Researcher: The target is a PAAR domain-containing protein from Enterobacterales, possibly just one domain of it, and the binder is a nanobody, numbered sequentially along its chain.

Target: MPQYTNEITPEIIHTLNNPYSESDLATFRETESKFITDELSKRTAATVVAIYRHATEGALTRNGGSLHNTSARSCILDDDGTERRFGLVGDEVIYPNGEMAKIVSGTGELLKSNGRSLALVGSLLDDGDIIVSTPQGVRMLVEYDDMHFGGDFLKPEA

Starting nanobody: QVQLVESGGGSVQAGGSLRLSCAASGSTFLIEILGWFRQAPGKEREGVAALERLRGRTYYANSVKGRFTVSLDNAKNTVYLQMNSLKPEDTALYYCAAFELQYSPLTSSRSTIYWGQGTQVTVSA

The predicted pose of the binder on its target:
């Protein structure tokens, strides 16, 4: 199962600059497709500064923990067709020795599910660990040089 | 997984104003763009306005620039379209749309678009 990090690669940049495939565009060739392509092409005027992937079940931490029993309202299918639920601040990581830690930082007020901020690759745990990868590669937040996510983004929450 | 419900349509005389609302529910945290489209009788559906949820950039069709304003209440997951100085040619069924963008070349589709059922706007001369 591949794990995805917040590393910006040429492939990620290409995907961000081409959010609709040619087959998507052929499907959208009516008036609505023209509006989408005309307006979305303007998004590439800004420089990508960072990406932050949404963490799911099976996300891994620097110290060998794994995100488990996640609480968000939605799931995603990974490349193997495994359904994986997105994680939230307050969800737990389990270590091989059976100890647990809680996620304490995420999207803050920027995004929430069930009133709780979402966990990301880069989220901190209450034991000082950090989420470093997640087994889904299709959903992420993108920070451009013309924006700011806010002062509570990825900061530990009370 | 996302449902969109438009409201605020109705009939108004030329020069009047209406405010459309679109409430998004379900798994909305992956939505990156919210927008408004319209379809007049006998015409193709066309884009009207769009807003990037996180960057806050707005985009408008030339025909509505200066008259229409798109905005978002992120806490309520509700996008609005304020329509001022309405003209008979603004008469249409107005649809809300929400865009999830995928960022992996491994899928056969890079985005998902959700559509509302539409709300009618009628502007009489």
């Amino acid at each position: 199962m591949p794990q995805y990090t917040n590393e910006i690669t040429p492939e990620i940049i290409h995907t961000l600059n081409n959010p609709y495939s040619e087959s998507d565009l052929a499907t959208f060739r009516e008036t609505e497709s023209k509006f989408i392509t005309d307006e979305l092409s303007k998004r590439t005027a800004a420089t990508v500064v960072a990406i932050y992937r949404h963490a799911t079940e099976g996300a891994l931490t620097r110290n060998g923990g794994s995100l488990h029993n996640t609480s968000a309202r939605s799931c995603i299918l990974d490349d193997d067709g495994t359904e994986r639920r997105f994680g939230l601040v307050g969800d737990e990581v389990i270590y091989p020795n059976g100890e647990m830690a809680k996620i304490v930082s995420g999207t803050g007020e920027l995004l929430k599910s069930n009133g709780r901020s979402l966990a990301l690759v880069g989220s901190l745990l209450d034991d000082g660990d950090i989420i470093v990868s997640t087994p889904q590669g299709v959903r992420m937040l993108v920070e451009y040089d013309d924006m700011h996510f806010g002062g509570d983004f990825l900061k530990p929450e009370a | 997984q996302v449902q969109l419900v438009e409201s605020g349509g109705g009939s108004v005389q030329a020069g009047g104003s209406l405010r459309l609302s679109c409430a998004a529910s379900g798994s909305t945290f992956l939505i990156e763009i919210l927008g408004w489209f319209r379809q007049a009788p006998g015409k193709e559906r066309e884009g009207v306005a769009a807003l990037e949820r996180l960057r806050g950039r707005t985009y408008y069709a030339n025909s509505v620039k200066g008259r229409f304003t798109v905005s978002l209440d992120n806490a309520k997951n509700t996008v609005y379209l304020q329509m001022n100085s309405l003209k008979p040619e603004d008469t249409a069924l107005y649809y809300c749309a929400a865009f999830e963008l995928q960022y992996s070349p491994l899928t056969s589709s890079r985005s998902t678009i959700y559509w509302g059922q539409g709300t009618q706007v009628t502007v009489s001369a």

Modeller: Every structure and binding change here is a computational prediction, not an observation.

Researcher: What happens to binding when the binder carries Tyr103Arg and Ser109Arg, both in CDR3?

Modeller: Predicted binding deteriorates sharply, so the starting design remains the baseline. Tyr103 packs against the target's Leu16 and Met140 and shares a backbone hydrogen bond with Val138, while Ser109 only grazes Asp24. The variant has no reliable pose, and this round cannot separate the replacements.

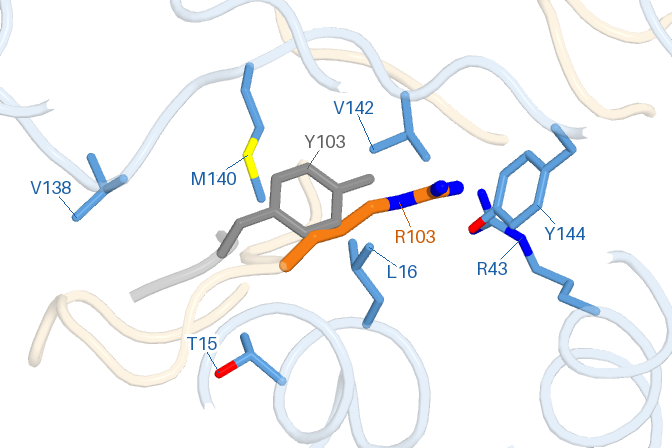
Binder Tyr103Arg, overlaid on the baseline pose near target Leu16, Val138 and Met140, with the old side chain gray, the new one orange and target residues blue. Here and below, any dashes link polar atoms that lie close in one sampled model; the text follows the consensus of the predictions, so the two can differ.

Researcher: Tell me if Ser109Arg alone compromises binding.

Modeller: No, predicted binding is intact, and the baseline stays. The serine has little contact to lose, and the arginine's nearness to the target's positive Arg139 seems tolerated. That points to Tyr103Arg, or the combination, for the previous loss.

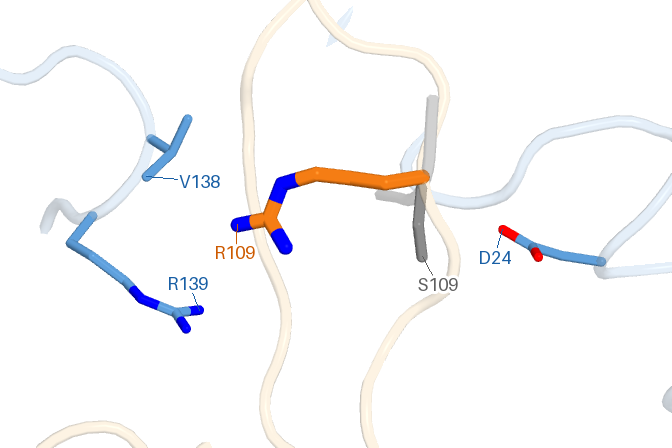
Binder Ser109Arg with target Asp24, Val138 and Arg139.

Researcher: Classify Leu30Asn in CDR1 with Tyr59Arg in CDR2 as affinity-enhancing, affinity-reducing or neutral.

Modeller: Affinity-reducing, in the prediction. Asn30 keeps the leucine's contact with target Arg139 but loses Phe86. Tyr59 rests against target Glu39; the arginine forms a salt bridge there, but also approaches positive Lys42. Lost hydrophobic packing or repulsion could outweigh the new bridge.

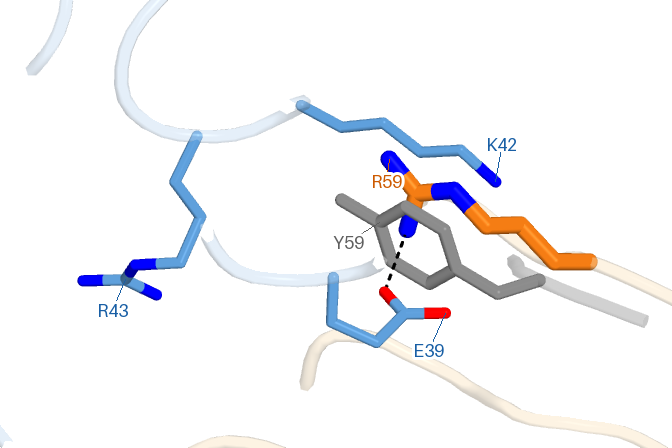
Binder Tyr59Arg with target Glu39, Lys42 and Arg43.

Researcher: What do Arg55Lys and Arg57Tyr in CDR2 do to binding?

Modeller: It probably deteriorates. Arg55 forms a salt bridge with target Asp146, hydrogen-bonds to the Arg43 backbone and packs on Tyr144 and Met147. Lysine retains only Asp146 and Met147, suggesting that arginine's broad, flat tip offers more than charge. Position 57 merely brushes the target with either residue.

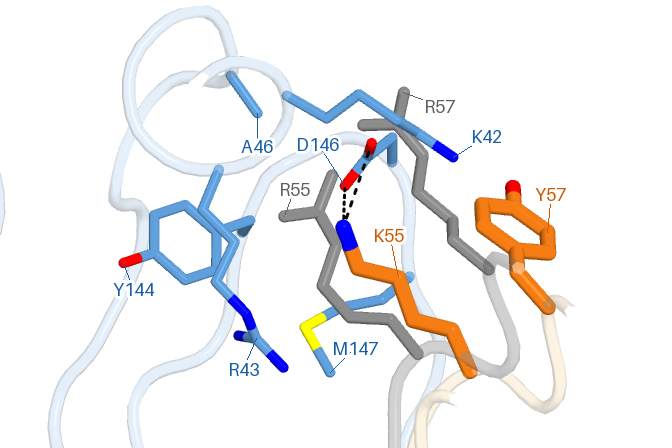
Binder Arg55Lys and Arg57Tyr with target Arg43, Tyr144, Asp146 and Met147.

Researcher: Do Ala50Tyr and Tyr59Leu, also in CDR2, compromise binding?

Modeller: Yes, binding is predicted to weaken. Tyr50 trades alanine's contact with target Phe35 for packing on Ile36 and Glu39, plus a hydrogen bond to the latter. Leu59 keeps Glu39 and adds Phe35. The binder's Ile33 loses target Leu40, so the added bulk may disturb the fit against this helix.

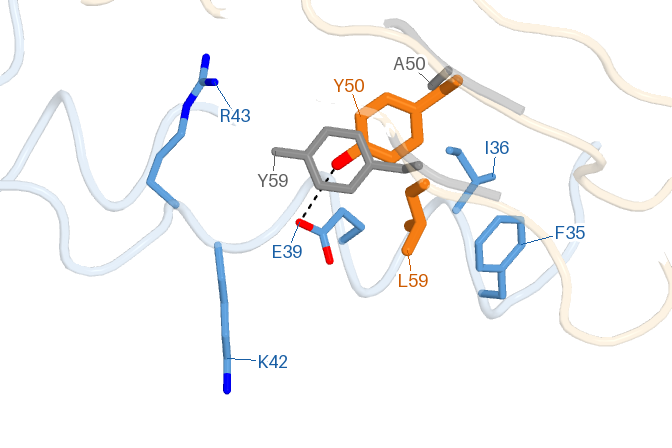
Binder Ala50Tyr and Tyr59Leu with target Phe35, Ile36 and Glu39.

Researcher: How would you classify Ser104Trp with Pro105Asn in CDR3?

Modeller: As likely affinity-reducing. Tryptophan packs on target Val138, as serine already does, and finds no new partner. Proline's contact with Glu11 gives way to an asparagine that hardly reaches Thr15. Removing proline may also loosen the loop.

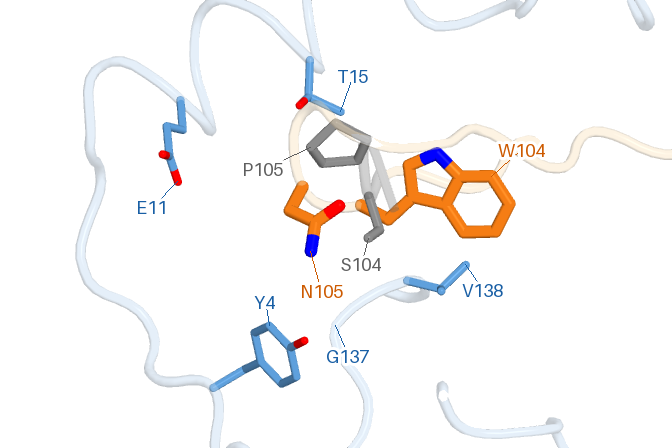
Binder Ser104Trp and Pro105Asn with target Glu11, Thr15 and Val138.

Researcher: What happens when Arg55Lys is paired with Ile113Leu in CDR3?

Modeller: Predicted binding falls steeply. The pair alters both Arg55's network around target Asp146 and Ile113's packing on Phe28. Both replacements look conservative, but no dependable pose emerges to show which matters more.

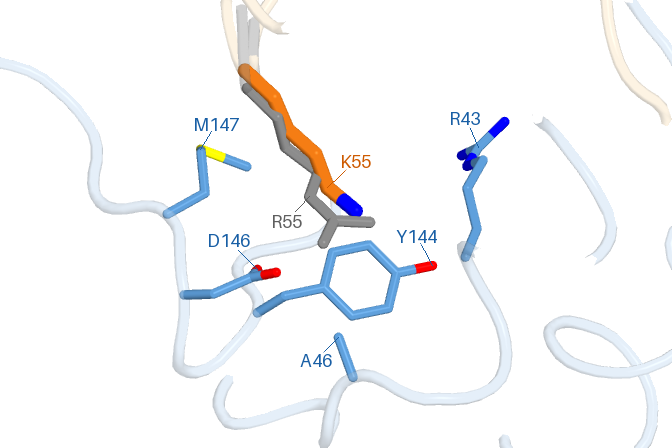
Binder Arg55Lys with target Arg43, Tyr144, Asp146 and Met147.

Researcher: Tell me if Leu54Ala in CDR2 compromises binding.

Modeller: Yes, severely, in the prediction. Leu54 sits against a hydrophobic patch made of the target's Leu110, Leu111 and Phe149. The variant cannot be placed with confidence; presumably alanine is too short to cover that patch.

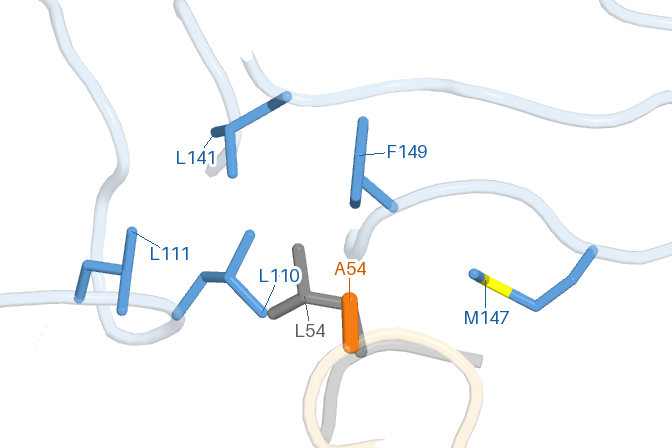
Binder Leu54Ala with target Leu110, Leu111 and Phe149.

Researcher: Is Ser108Asn in CDR3 enhancing, reducing or neutral?

Modeller: Neutral, as modelled. Serine only skims the target's Ser21, Ser23 and Asp24, and asparagine makes no lasting contact, so little seems at stake. The baseline is still the starting design.

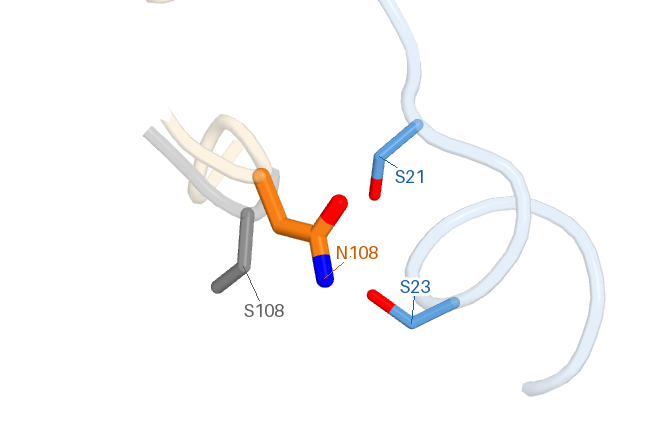
Binder Ser108Asn with target Ser21 and Ser23.

Researcher: What happens to binding with Leu106Arg and Ser111Ile in CDR3?

Modeller: It probably improves, and this becomes the baseline. Ser111 touches only target Tyr20, whereas isoleucine also reaches Asp24 and Phe28, plausibly because a branched hydrophobic side chain suits those aromatic rings. Position 106 makes only glancing contacts before and after, including target Asp79. The packing at 111 is the more visible change, but neither replacement is isolated.

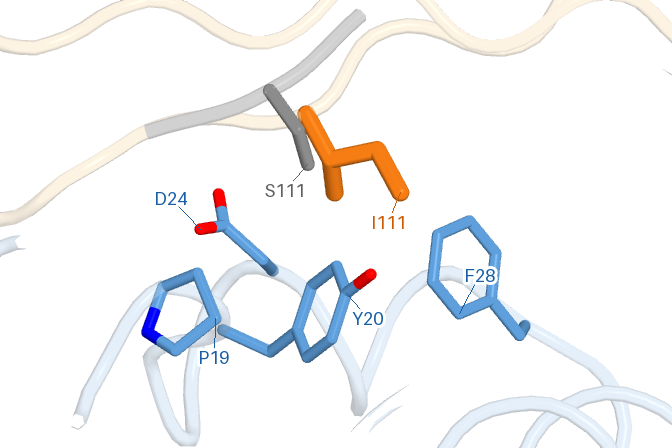
Binder Ser111Ile with target Tyr20, Asp24 and Phe28.

Researcher: Does Tyr103Arg by itself compromise binding on this baseline?

Modeller: Yes, predicted binding is weaker. Arginine keeps the backbone hydrogen bond to target Val138 and the packing on Thr15 and Leu16. However, it loses Met140 and brings positive charge near Arg43, so the site appears to prefer an uncharged ring.

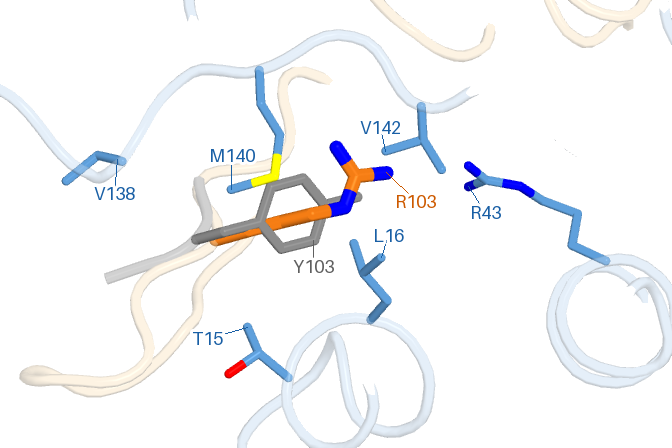
Binder Tyr103Arg with target Thr15, Leu16, Arg43, Val138 and Met140.

Researcher: Classify Gln102Trp with Ile111Tyr, both in CDR3.

Modeller: Affinity-reducing, by prediction. Trp102 contacts target Val138 and Arg139, just as glutamine does. Tyr111 keeps Tyr20 and gains a hydrogen bond to Arg43, but gives up Asp24 and Phe28. Isoleucine may fit that spot better, though the tryptophan could share the blame.

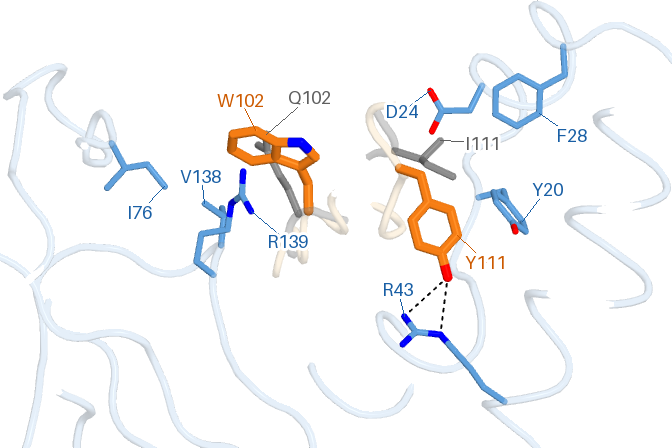
Binder Gln102Trp and Ile111Tyr with target Tyr20, Phe28, Arg43, Val138 and Arg139.

Researcher: What does Glu32Asp in the binder's CDR1 do to binding?

Modeller: Binding is expected to improve, so it joins the baseline. The shorter acid switches its salt bridge from target Arg43 to Arg139. The binder's Gln102, Tyr103 and Thr107 gain packing on target Ile76, Pro19 and Asp79 respectively, although Arg55 loses its backbone partner and Tyr59 loses Leu40. The switch may let CDR3 settle more closely.

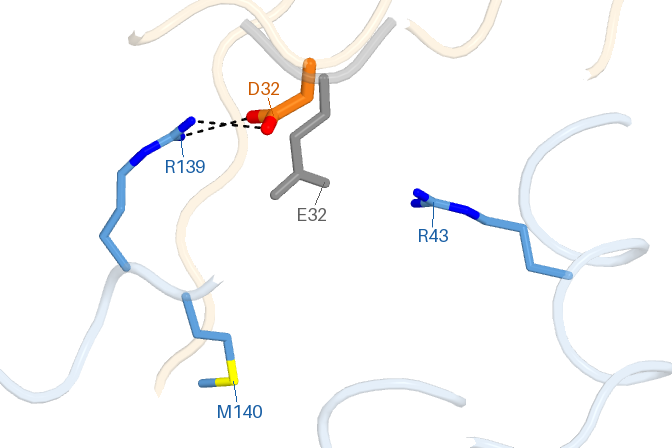
Binder Glu32Asp with target Arg43 and Arg139.

Researcher: Tell me if Gln102Leu with Tyr103Arg compromises binding.

Modeller: Yes, the prediction is for weaker binding. Leu102 holds target Val138 but drops Ile76. Tyr103 now packs on Pro19 and hydrogen-bonds to Arg43; arginine forfeits both and again puts like charges together. Since Tyr103Arg is unfavorable alone, the leucine's own effect is unclear.

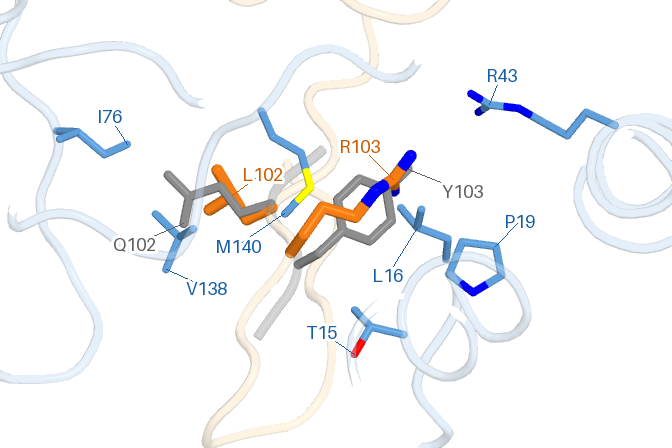
Binder Gln102Leu and Tyr103Arg with target Pro19, Arg43, Ile76 and Val138.

Researcher: How do Tyr103Arg and Ser109Arg classify on the present baseline?

Modeller: As affinity-reducing in the model, though less drastically than in the first round. Arg103 keeps only the backbone bond to target Val138. Ser109 now packs on Pro19 and Tyr20 and hydrogen-bonds to the Pro19 backbone, all of which arginine exchanges for faint contacts. The binder's framework Phe37 and Arg45 also lose contacts with the target's Glu32, hinting at a wider shift.

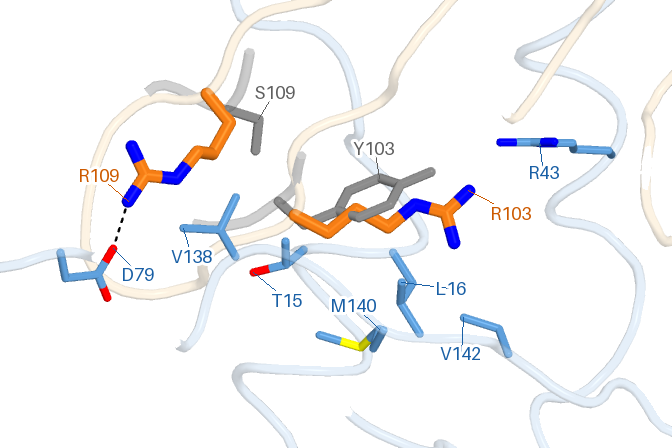
Binder Tyr103Arg and Ser109Arg with target Thr15, Leu16, Arg43, Asp79 and Val138.

Researcher: What happens to binding with Tyr103Asp?

Modeller: It is predicted to deteriorate greatly. A negative charge might seem suited to target Arg43, but aspartate scarcely touches even Thr15 and Val138. The tyrosine's packing and hydrogen bonds vanish, and the binder's distant Leu54 loses target Phe149. With both charges faring poorly, the ring's size and neutrality probably matter.

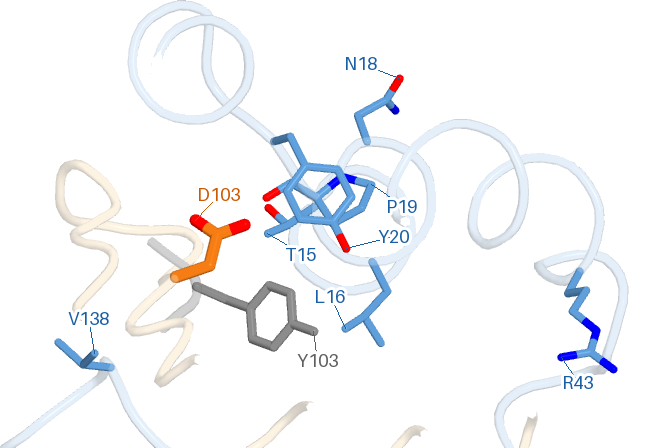
Binder Tyr103Asp with target Thr15, Leu16, Pro19, Arg43 and Val138.

Researcher: Does Glu100Phe in CDR3 compromise binding?

Modeller: No, computed binding holds level, and the baseline stands. Glu100 forms a salt bridge with target Arg139 in the starting design, but now only grazes it and Ile76. Phenylalanine packs on both, while the binder's Leu30 loses its packing on Arg139, so the changes may cancel.

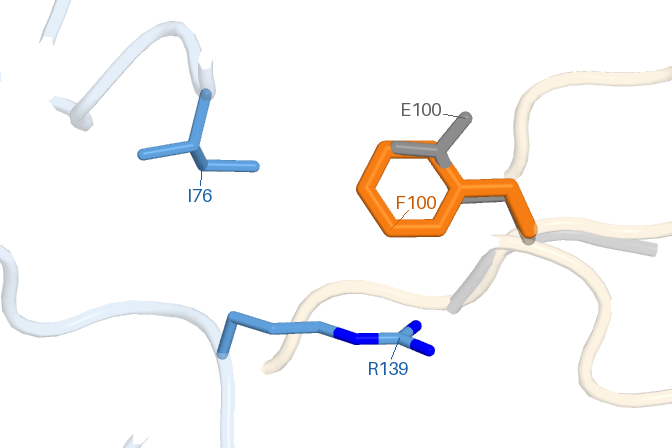
Binder Glu100Phe with target Ile76 and Arg139.

Researcher: Classify Leu101Phe in CDR3.

Modeller: Predicted neutral, so it is not carried forward. The backbone hydrogen bond to target Arg139 survives, and the ring adds packing on Tyr20. The binder's Gln102, Tyr103 and Pro105 each lose some packing, which may offset the gain.

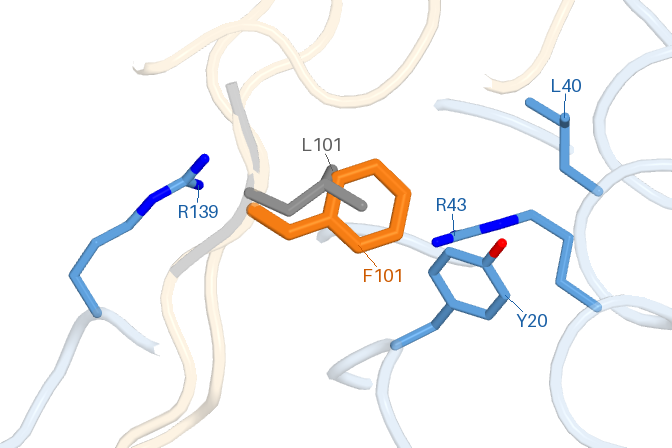
Binder Leu101Phe with target Tyr20, Leu40, Arg43 and Arg139.

Researcher: Which design is best overall?

Modeller: The one carrying Glu32Asp, Leu106Arg and Ser111Ile. It is predicted to bind far better than the start, with moderate confidence in its interface. Here Arg106 has a salt bridge to target Asp79 and a hydrogen bond to Tyr4.

Final nanobody: QVQLVESGGGSVQAGGSLRLSCAASGSTFLIDILGWFRQAPGKEREGVAALERLRGRTYYANSVKGRFTVSLDNAKNTVYLQMNSLKPEDTALYYCAAFELQYSPRTSSRITIYWGQGTQVTVSA

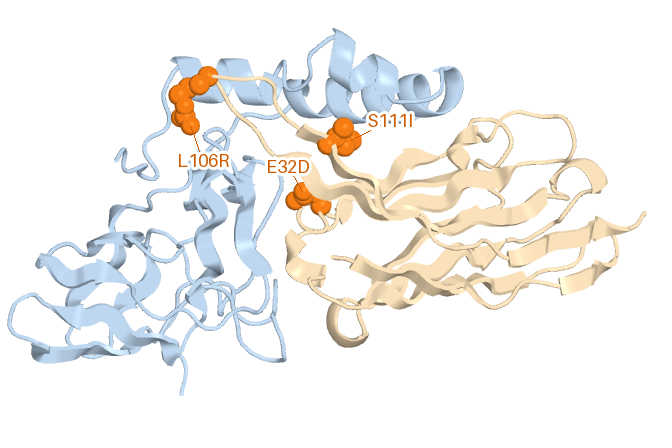
The whole final complex, with the target pale blue, the binder pale orange and side chains that differ from the start as orange spheres.

Researcher: What does this target want from a binder?

Modeller: The clearest preferences in the predictions are a full-sized hydrophobic side chain at binder position 54, against target Leu110 and Phe149, and tyrosine at 103, packing on Thr15, Leu16 and Pro19 while hydrogen-bonding to Arg43. They also favor a short acid at 32, paired with target Arg139.

With less certainty, because these change only in pairs, they favor isoleucine at 111 against target Tyr20 and Phe28, arginine at 106 by Asp79, and arginine at 55 by Asp146. The binder's Phe29, Leu30 and Phe37 supply further packing on target Phe86 and Phe35. Positions 100, 101 and 108 tolerate the replacements tried, without predicted gain.

The predictions argue against shrinking Leu54, putting either charge at 103, and counting on bulk alone: the variants with tyrosine at 50 or 111, or tryptophan at 102 or 104, are all expected to bind less well.